User: I have a nanobody designed against hydroxymyristoyl-ACP dehydratase from Bacteroidota. How does it sit on the target?

Target: MKVKDFRITGVIPQRSPIVMVDELTYCDEYSATTKFCIESDNIFCENNFFQEVGIIENIAQTAAAMSGHKLLLNNQPIKLGFIGAIKNLHVYRLPIVFSTIETTVTIENKVMNVQFIKGIVRVGDNIIAECEMKIFLEE

Starting nanobody: QLQLVESGGGLVQAGGSMRLSCAASRNIRLYIMGWHRQAPGKQRELVAKIVLRKTDYADSVKGRFTISRDNTKNTVYLQMNSLKVEDTAVYYCAARLTLLGQVYWGQGTQVTVSS

In silico complex, binder last:
Amino acid sequence: MKVKDFRITGVIPQRSPIVMVDELTYCDEYSATTKFCIESDNIFCENNFFQEVGIIENIAQTAAAMSGHKLLLNNQPIKLGFIGAIKNLHVYRLPIVFSTIETTVTIENKVMNVQFIKGIVRVGDNIIAECEMKIFLEE
Amino acid sequence: QLQLVESGGGLVQAGGSMRLSCAASRNIRLYIMGWHRQAPGKQRELVAKIVLRKTDYADSVKGRFTISRDNTKNTVYLQMNSLKVEDTAVYYCAARLTLLGQVYWGQGTQVTVSS
């Protein structure tokens, strides 16, 4: 289902300069996709490339946007979430500044307030990074 | 899950130097690591943070304090030079995996600067 015209700041608590997603472009019960254009002054860029820690942050904020969108549709306040673990991080290519990354997170399992997600980051049709995350949502 | 243990605090004369260490229970390469401090009657404040090779400092410590990390030892350091009485505080090591991540705190180490 396409995401209606929601501002990213309405679905995640992060504000500039620490926002690592621009738009939530797709969201359903089990997955979400965001776009993010990498600016040259981004805090996670070095030598004109967006670094691993920024990619991790982008995936995490995509997962937060998925959770926040669901809460917003149910008229509930946005909850804080945090990353408990990262596994199987593979970064095949660091994206260059001014490129746009598309990040899809998919819920693989839920146990209580914990989500197990798979994150995949693309530039165009090319997967540039992937990982698995365990995310704890605040009650 | 991530455990942090500070060491190196103690009593030091004004103008002196001290190095704090923070040992982490797991690899910290991808973590945002930092030092915070809390003086009596004040709120906890950020002193220094490090992510990748980038460092950032509170204005009150710039030029006097240096944060560094040794990822092979899972350890973060705070080198404190030209210490002032107003640097007296409990110093806490902090770690988070992302800006959304849970903040893991150490138990703190006391630094007392005497005149």

Expert: Every structure and binding effect here is computed rather than measured. Numbering runs sequentially along each chain, not by an antibody scheme.

The binder's CDR3 loop supplies much of the interface. Its Leu97 lies against target Ile86, Thr98 against target Ile56, Ala60 and Ile83, and Leu99 against target Ile18, Phe44 and Glu57. CDR2 covers the region around target Phe44, while CDR1 meets target Glu52. This is our first working design.

User: Is the Leu30Tyr + Thr98Ile variant predicted to bind more strongly?

Expert: No, it is predicted to bind more weakly. Binder Leu30 rests on target Glu52, and Thr98 on a largely nonpolar patch. Both replacements add bulk and may crowd the interface, but the variant has no reliable pose to confirm that.

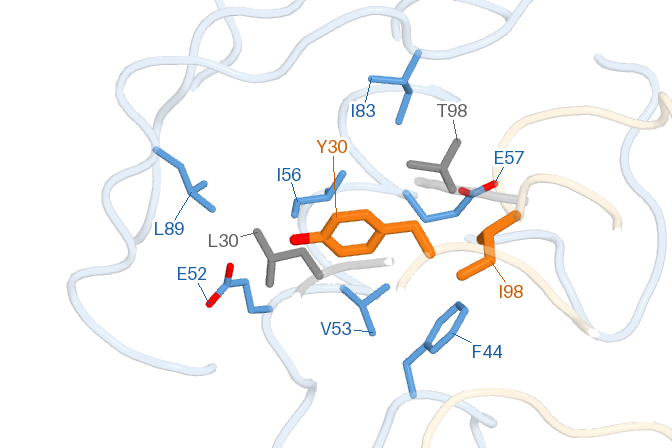
Leu30Tyr + Thr98Ile, with old side chains gray, new ones orange, and target residues including Glu52, Ile56 and Ile83 blue. Throughout, dashed lines are the polar contacts of just the one model drawn; the description keeps to bonds found in a majority of the models.

User: Would you keep Arg29Trp or drop it?

Expert: Drop it; predicted binding suffers. Binder Arg29 forms a salt bridge with target Glu52. The tryptophan's placement is uncertain, but a neutral ring cannot replace that charge pairing, which may explain the loss.

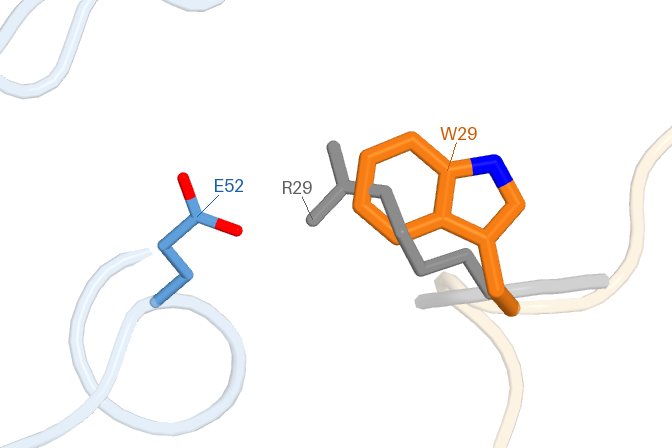
Arg29Trp overlaid on the earlier pose, beside target Glu52.

User: Does Leu52Lys + Gly101Leu disrupt association with the target?

Expert: Yes, modelled association is disrupted. Binder Leu52 nestles against target Glu46, Gln51 and Val53, while Gly101 grazes target Phe82 and Ile83. The new contacts are unresolved. Burying a charge or crowding the loop could each be responsible.

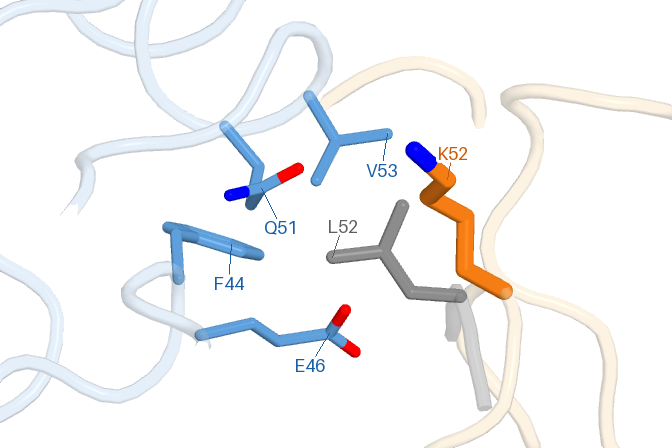
Leu52Lys overlaid on the earlier pose, among target Phe44, Glu46, Gln51 and Val53.

User: Does Leu99Tyr + Leu100Arg outperform the working design?

Expert: No, it is predicted to underperform. Binder Leu99 fits against target Ile18 and Phe44, and Leu100 against target Gln14, Ala60 and Gln61. Larger, more polar replacements may spoil that fit, though no dependable pose emerges.

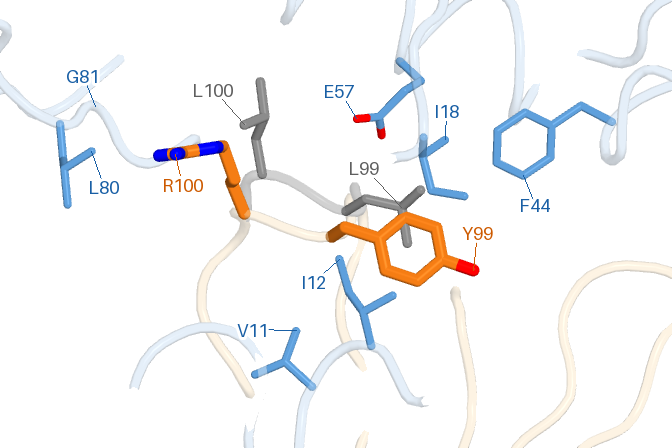
Leu99Tyr + Leu100Arg near target Ile12, Ile18, Phe44 and Glu57.

User: Where does Thr98Asn + Gly101Asn stand relative to the working design?

Expert: Behind it in predicted binding. Both original residues lie by target Ile83, in mostly nonpolar surroundings. The asparagines cannot be placed with confidence, but their amides might give up water there without finding hydrogen-bond partners.

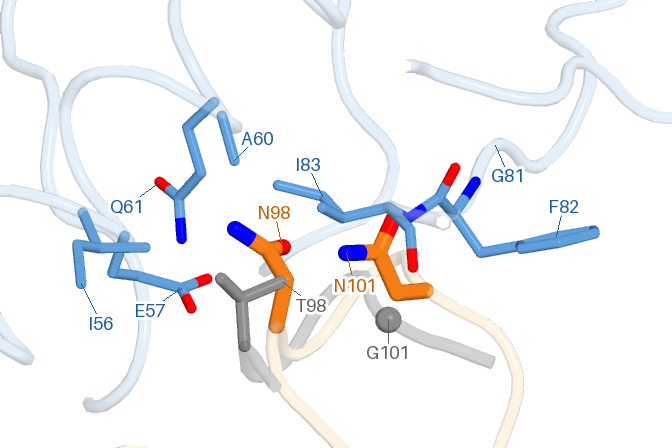
Thr98Asn + Gly101Asn overlaid on the earlier pose, near target Ile56, Glu57, Phe82 and Ile83.

User: Does Thr98Leu + Leu100Lys gain or lose affinity?

Expert: It loses predicted affinity. Binder Thr98 and Leu100 both touch target Ala60, and where their replacements settle is unclear. Extra bulk at 98 and positive charge at 100 are both suspects, and this round cannot separate them.

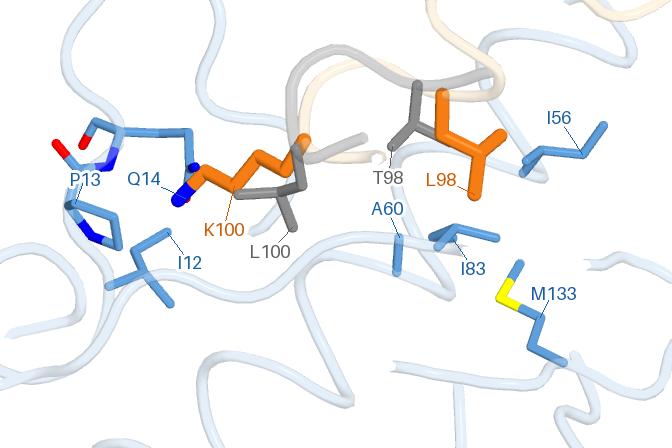
Thr98Leu + Leu100Lys overlaid on the earlier pose, near target Gln14, Ile56, Ala60 and Ile83.

User: Is Leu30Ile + Leu52Val predicted to bind more strongly?

Expert: Yes, its computed binding is stronger, and it becomes the working design. Binder position 30 trades target Glu52 for Ile56 and Leu89, more natural partners for a hydrocarbon side chain. Binder Val52 keeps target Glu46 and Gln51 and exchanges Val53 for Phe44.

Elsewhere, binder Lys54 loses its hydrogen bond to the target's Cys45 backbone, and binder Leu100 leaves target Ala60 and Gln61. Better nonpolar packing plausibly outweighs these losses, though neither mutation can be credited alone.

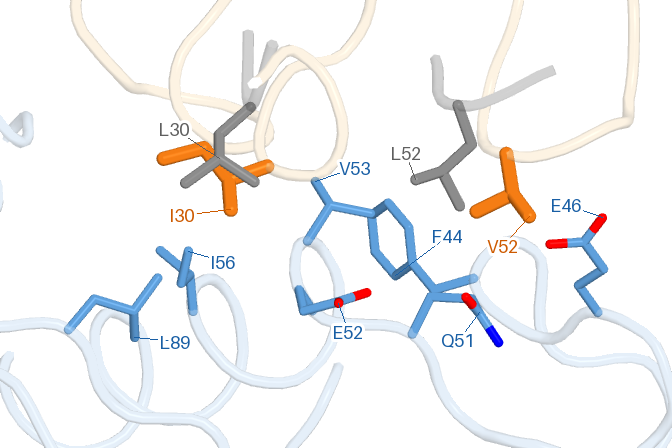
Leu30Ile + Leu52Val with target Phe44, Glu46, Gln51, Ile56 and Leu89.

User: Would you keep Lys54Arg + Thr98Arg?

Expert: Drop it; predicted binding suffers badly. Binder Lys54 only brushes target Ile43, whereas Thr98 now sits against target Ile56, Glu57 and Ile83. There is no trustworthy new pose, but a long, charged arginine may be hard to fit at 98, even beside a glutamate.

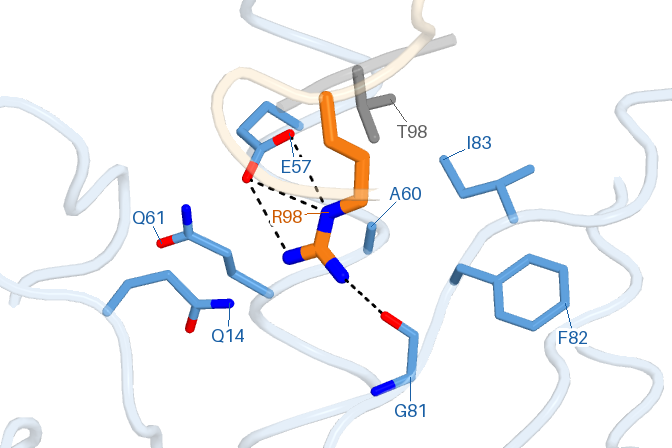
Thr98Arg near target Glu57, Ala60, Gln61 and Ile83.

User: Does Ile32Glu + Arg53Thr disrupt association?

Expert: Yes, severely, in the prediction. Binder Ile32 lightly touches target Phe44 and Val53, and binder Arg53 makes a salt bridge with target Glu46. The new geometry is uncertain, but adding a negative charge while removing a positive one probably suits this acidic surface poorly.

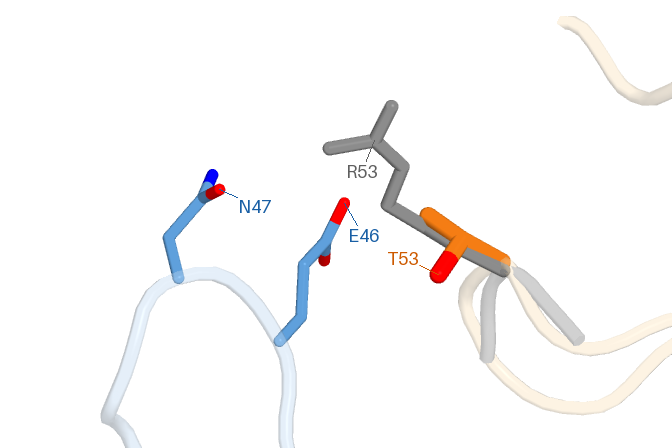
Arg53Thr overlaid on the earlier pose, beside target Glu46 and Asn47.

User: Does Tyr31Trp + Leu99Tyr outperform the working design?

Expert: No, it is expected to underperform by a wide margin. Binder Tyr31 scarcely reaches target Val53, while Leu99 combines nonpolar packing with a backbone hydrogen bond to target Glu57. The variant finds no clear pose. Tyrosine at 99 now features in two losses, suggesting a poor fit, though both involve a second mutation.

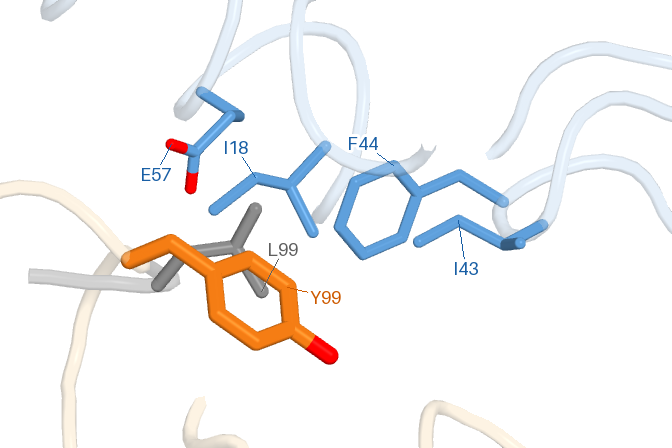
Leu99Tyr among target Ile18, Ile43, Phe44 and Glu57.

User: Where does Leu99Asn + Gln102Tyr stand?

Expert: Behind the working design in modelled binding. Binder Asn99 retains target Ile18 but loses leucine's contacts with target Phe44 and Glu57, including the hydrogen bond. Binder Gln102 pairs backbone to backbone with target Ile83, which Tyr102 merely skims and binder Thr98 no longer packs against. The loss probably reflects a looser CDR3.

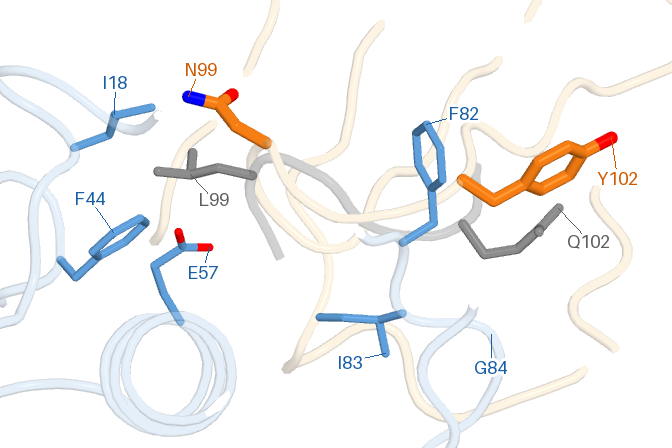
Leu99Asn + Gln102Tyr with target Ile18, Phe44, Glu57 and Ile83.

User: Does Ile30Val + Gly101His gain or lose affinity?

Expert: It loses computed affinity. The binder's shorter Val30 keeps target Ile56 but not Leu89, and His101 reaches target Leu80, where glycine only grazed Phe82 and Ile83. Binder Arg29 gains packing with target Glu52, and Thr98 a backbone hydrogen bond to target Glu57. However, binder Thr98 loses its packing with target Ile56, as does Leu99 with target Phe44 and Glu57, which may cost more.

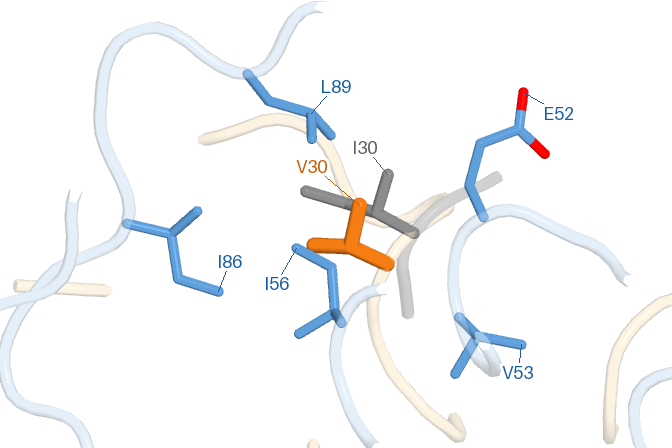
Ile30Val near target Glu52, Ile56 and Leu89.

User: Is Gly101Pro predicted to bind more strongly?

Expert: No, it is predicted to bind far more weakly. Binder Gly101 hardly touches target Phe82 and Ile83, and the variant's placement is unreliable, so contacts don't explain this. Proline restricts the backbone and removes its amide hydrogen, which could distort CDR3.

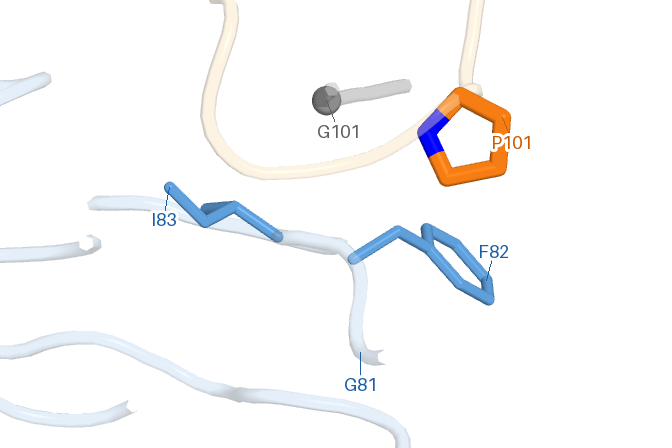
Gly101Pro overlaid on the earlier pose, beside target Gly81, Phe82 and Ile83.

User: Would you keep Lys54Arg + Leu100Phe?

Expert: Keep it as the new working design; predicted binding improves. Where lysine brushed target Ile43, binder Arg54 lies against it and hydrogen-bonds to the target's Asp41 backbone. Binder Phe100 keeps leucine's contact with target Gln14, adds target Ile18, and makes a backbone-to-backbone hydrogen bond with target Ile83.

These gains apparently offset losing the salt bridges from binder Arg29 and Arg53 to target Glu52 and Glu46, along with Thr98's packing against target Ile83. Arg29 still rests on its partner. Since Lys54Arg is tolerated here, Thr98Arg looks the likelier culprit in their shared round.

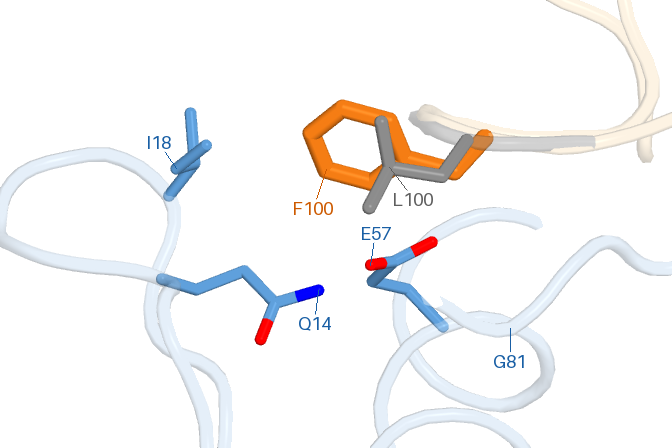
Leu100Phe with target Gln14, Ile18, Glu57 and Gly81.

User: Does Arg29Trp + Leu99Val disrupt association?

Expert: Yes, predicted association is greatly disrupted. Binder Arg29 leans on target Glu52, and Leu99 spans target Ile18, Phe44 and Glu57. The new contacts cannot be assigned. Valine may be too short for that span, but Arg29Trp was already unfavorable alone.

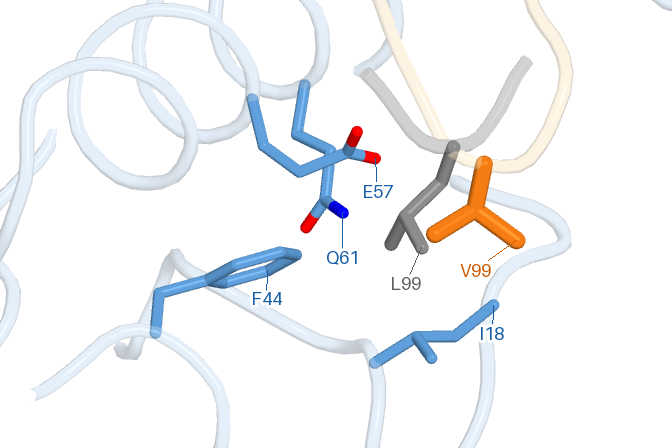
Leu99Val among target Ile18, Phe44, Glu57 and Gln61.

User: Does Thr98Gly outperform the working design?

Expert: Yes, it is predicted to outperform, and it is carried forward. Binder Thr98 lies against target Ile56 and Glu57 and hydrogen-bonds to that glutamate and the target's Val53 backbone. Glycine makes only glancing contact with target Glu57 and Ile83, and binder Phe100 loses its backbone hydrogen bond. The contacts therefore don't explain the gain; glycine may relieve crowding or backbone strain.

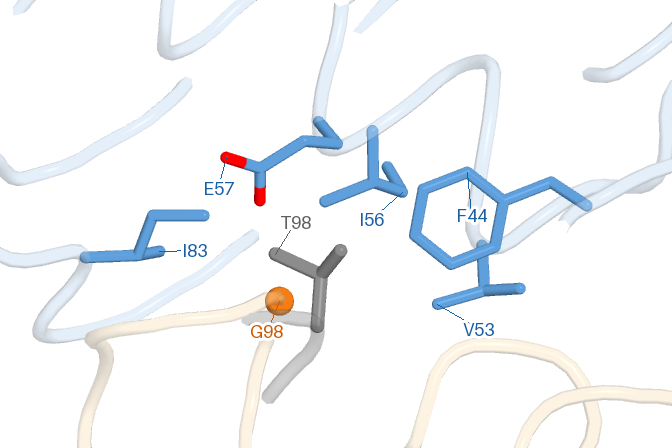
Thr98Gly near target Val53, Ile56, Glu57 and Ile83.

User: Which design is best overall?

Expert: The one carrying Leu30Ile + Leu52Val + Lys54Arg + Thr98Gly + Leu100Phe, which is predicted to bind far better than the start, with a confidently modelled interface.

Its sequence: QLQLVESGGGLVQAGGSMRLSCAASRNIRIYIMGWHRQAPGKQRELVAKIVVRRTDYADSVKGRFTISRDNTKNTVYLQMNSLKVEDTAVYYCAARLGLFGQVYWGQGTQVTVSS

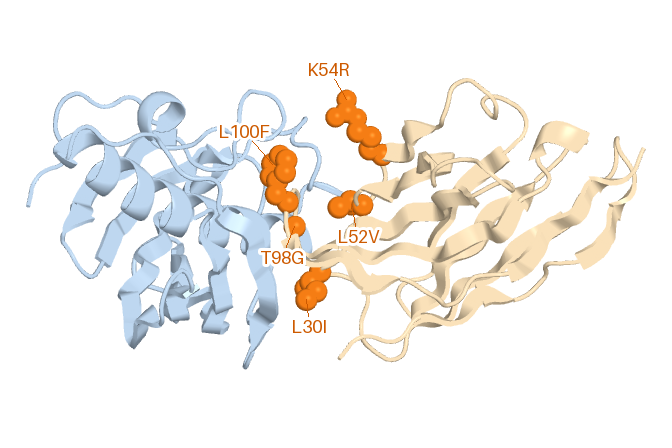
The final complex, with the target pale blue, the binder pale orange, and side chains that differ from the start as orange spheres.

User: What does this target want from a binder?

Expert: The predictions favor a nonpolar CDR3, with Leu97 on target Ile83, Ala85 and Ile86, Leu99 on target Ile18, Phe44 and Glu57, and aromatic Phe100 on target Ile18 and Phe82. Backbone hydrogen bonds tie binder Leu99 to target Glu57 and binder Gln102 to target Ile83. Glycine fares best at binder positions 98 and 101, perhaps because it lets the loop settle.

Around that core, they favor branched nonpolar side chains, with binder Ile30 on target Ile56 and binder Val51 and Val52 on target Phe44. Arginines suit the flanks, at binder position 29 by target Glu52 and 54 by target Ile43.

The clearest things to avoid in the binder are tryptophan at 29 and proline at 101, each unfavorable alone. Paired mutations also argue, less directly, against replacing Leu99, enlarging 98, putting positive charge at 52 or 100, and making the binding face more acidic.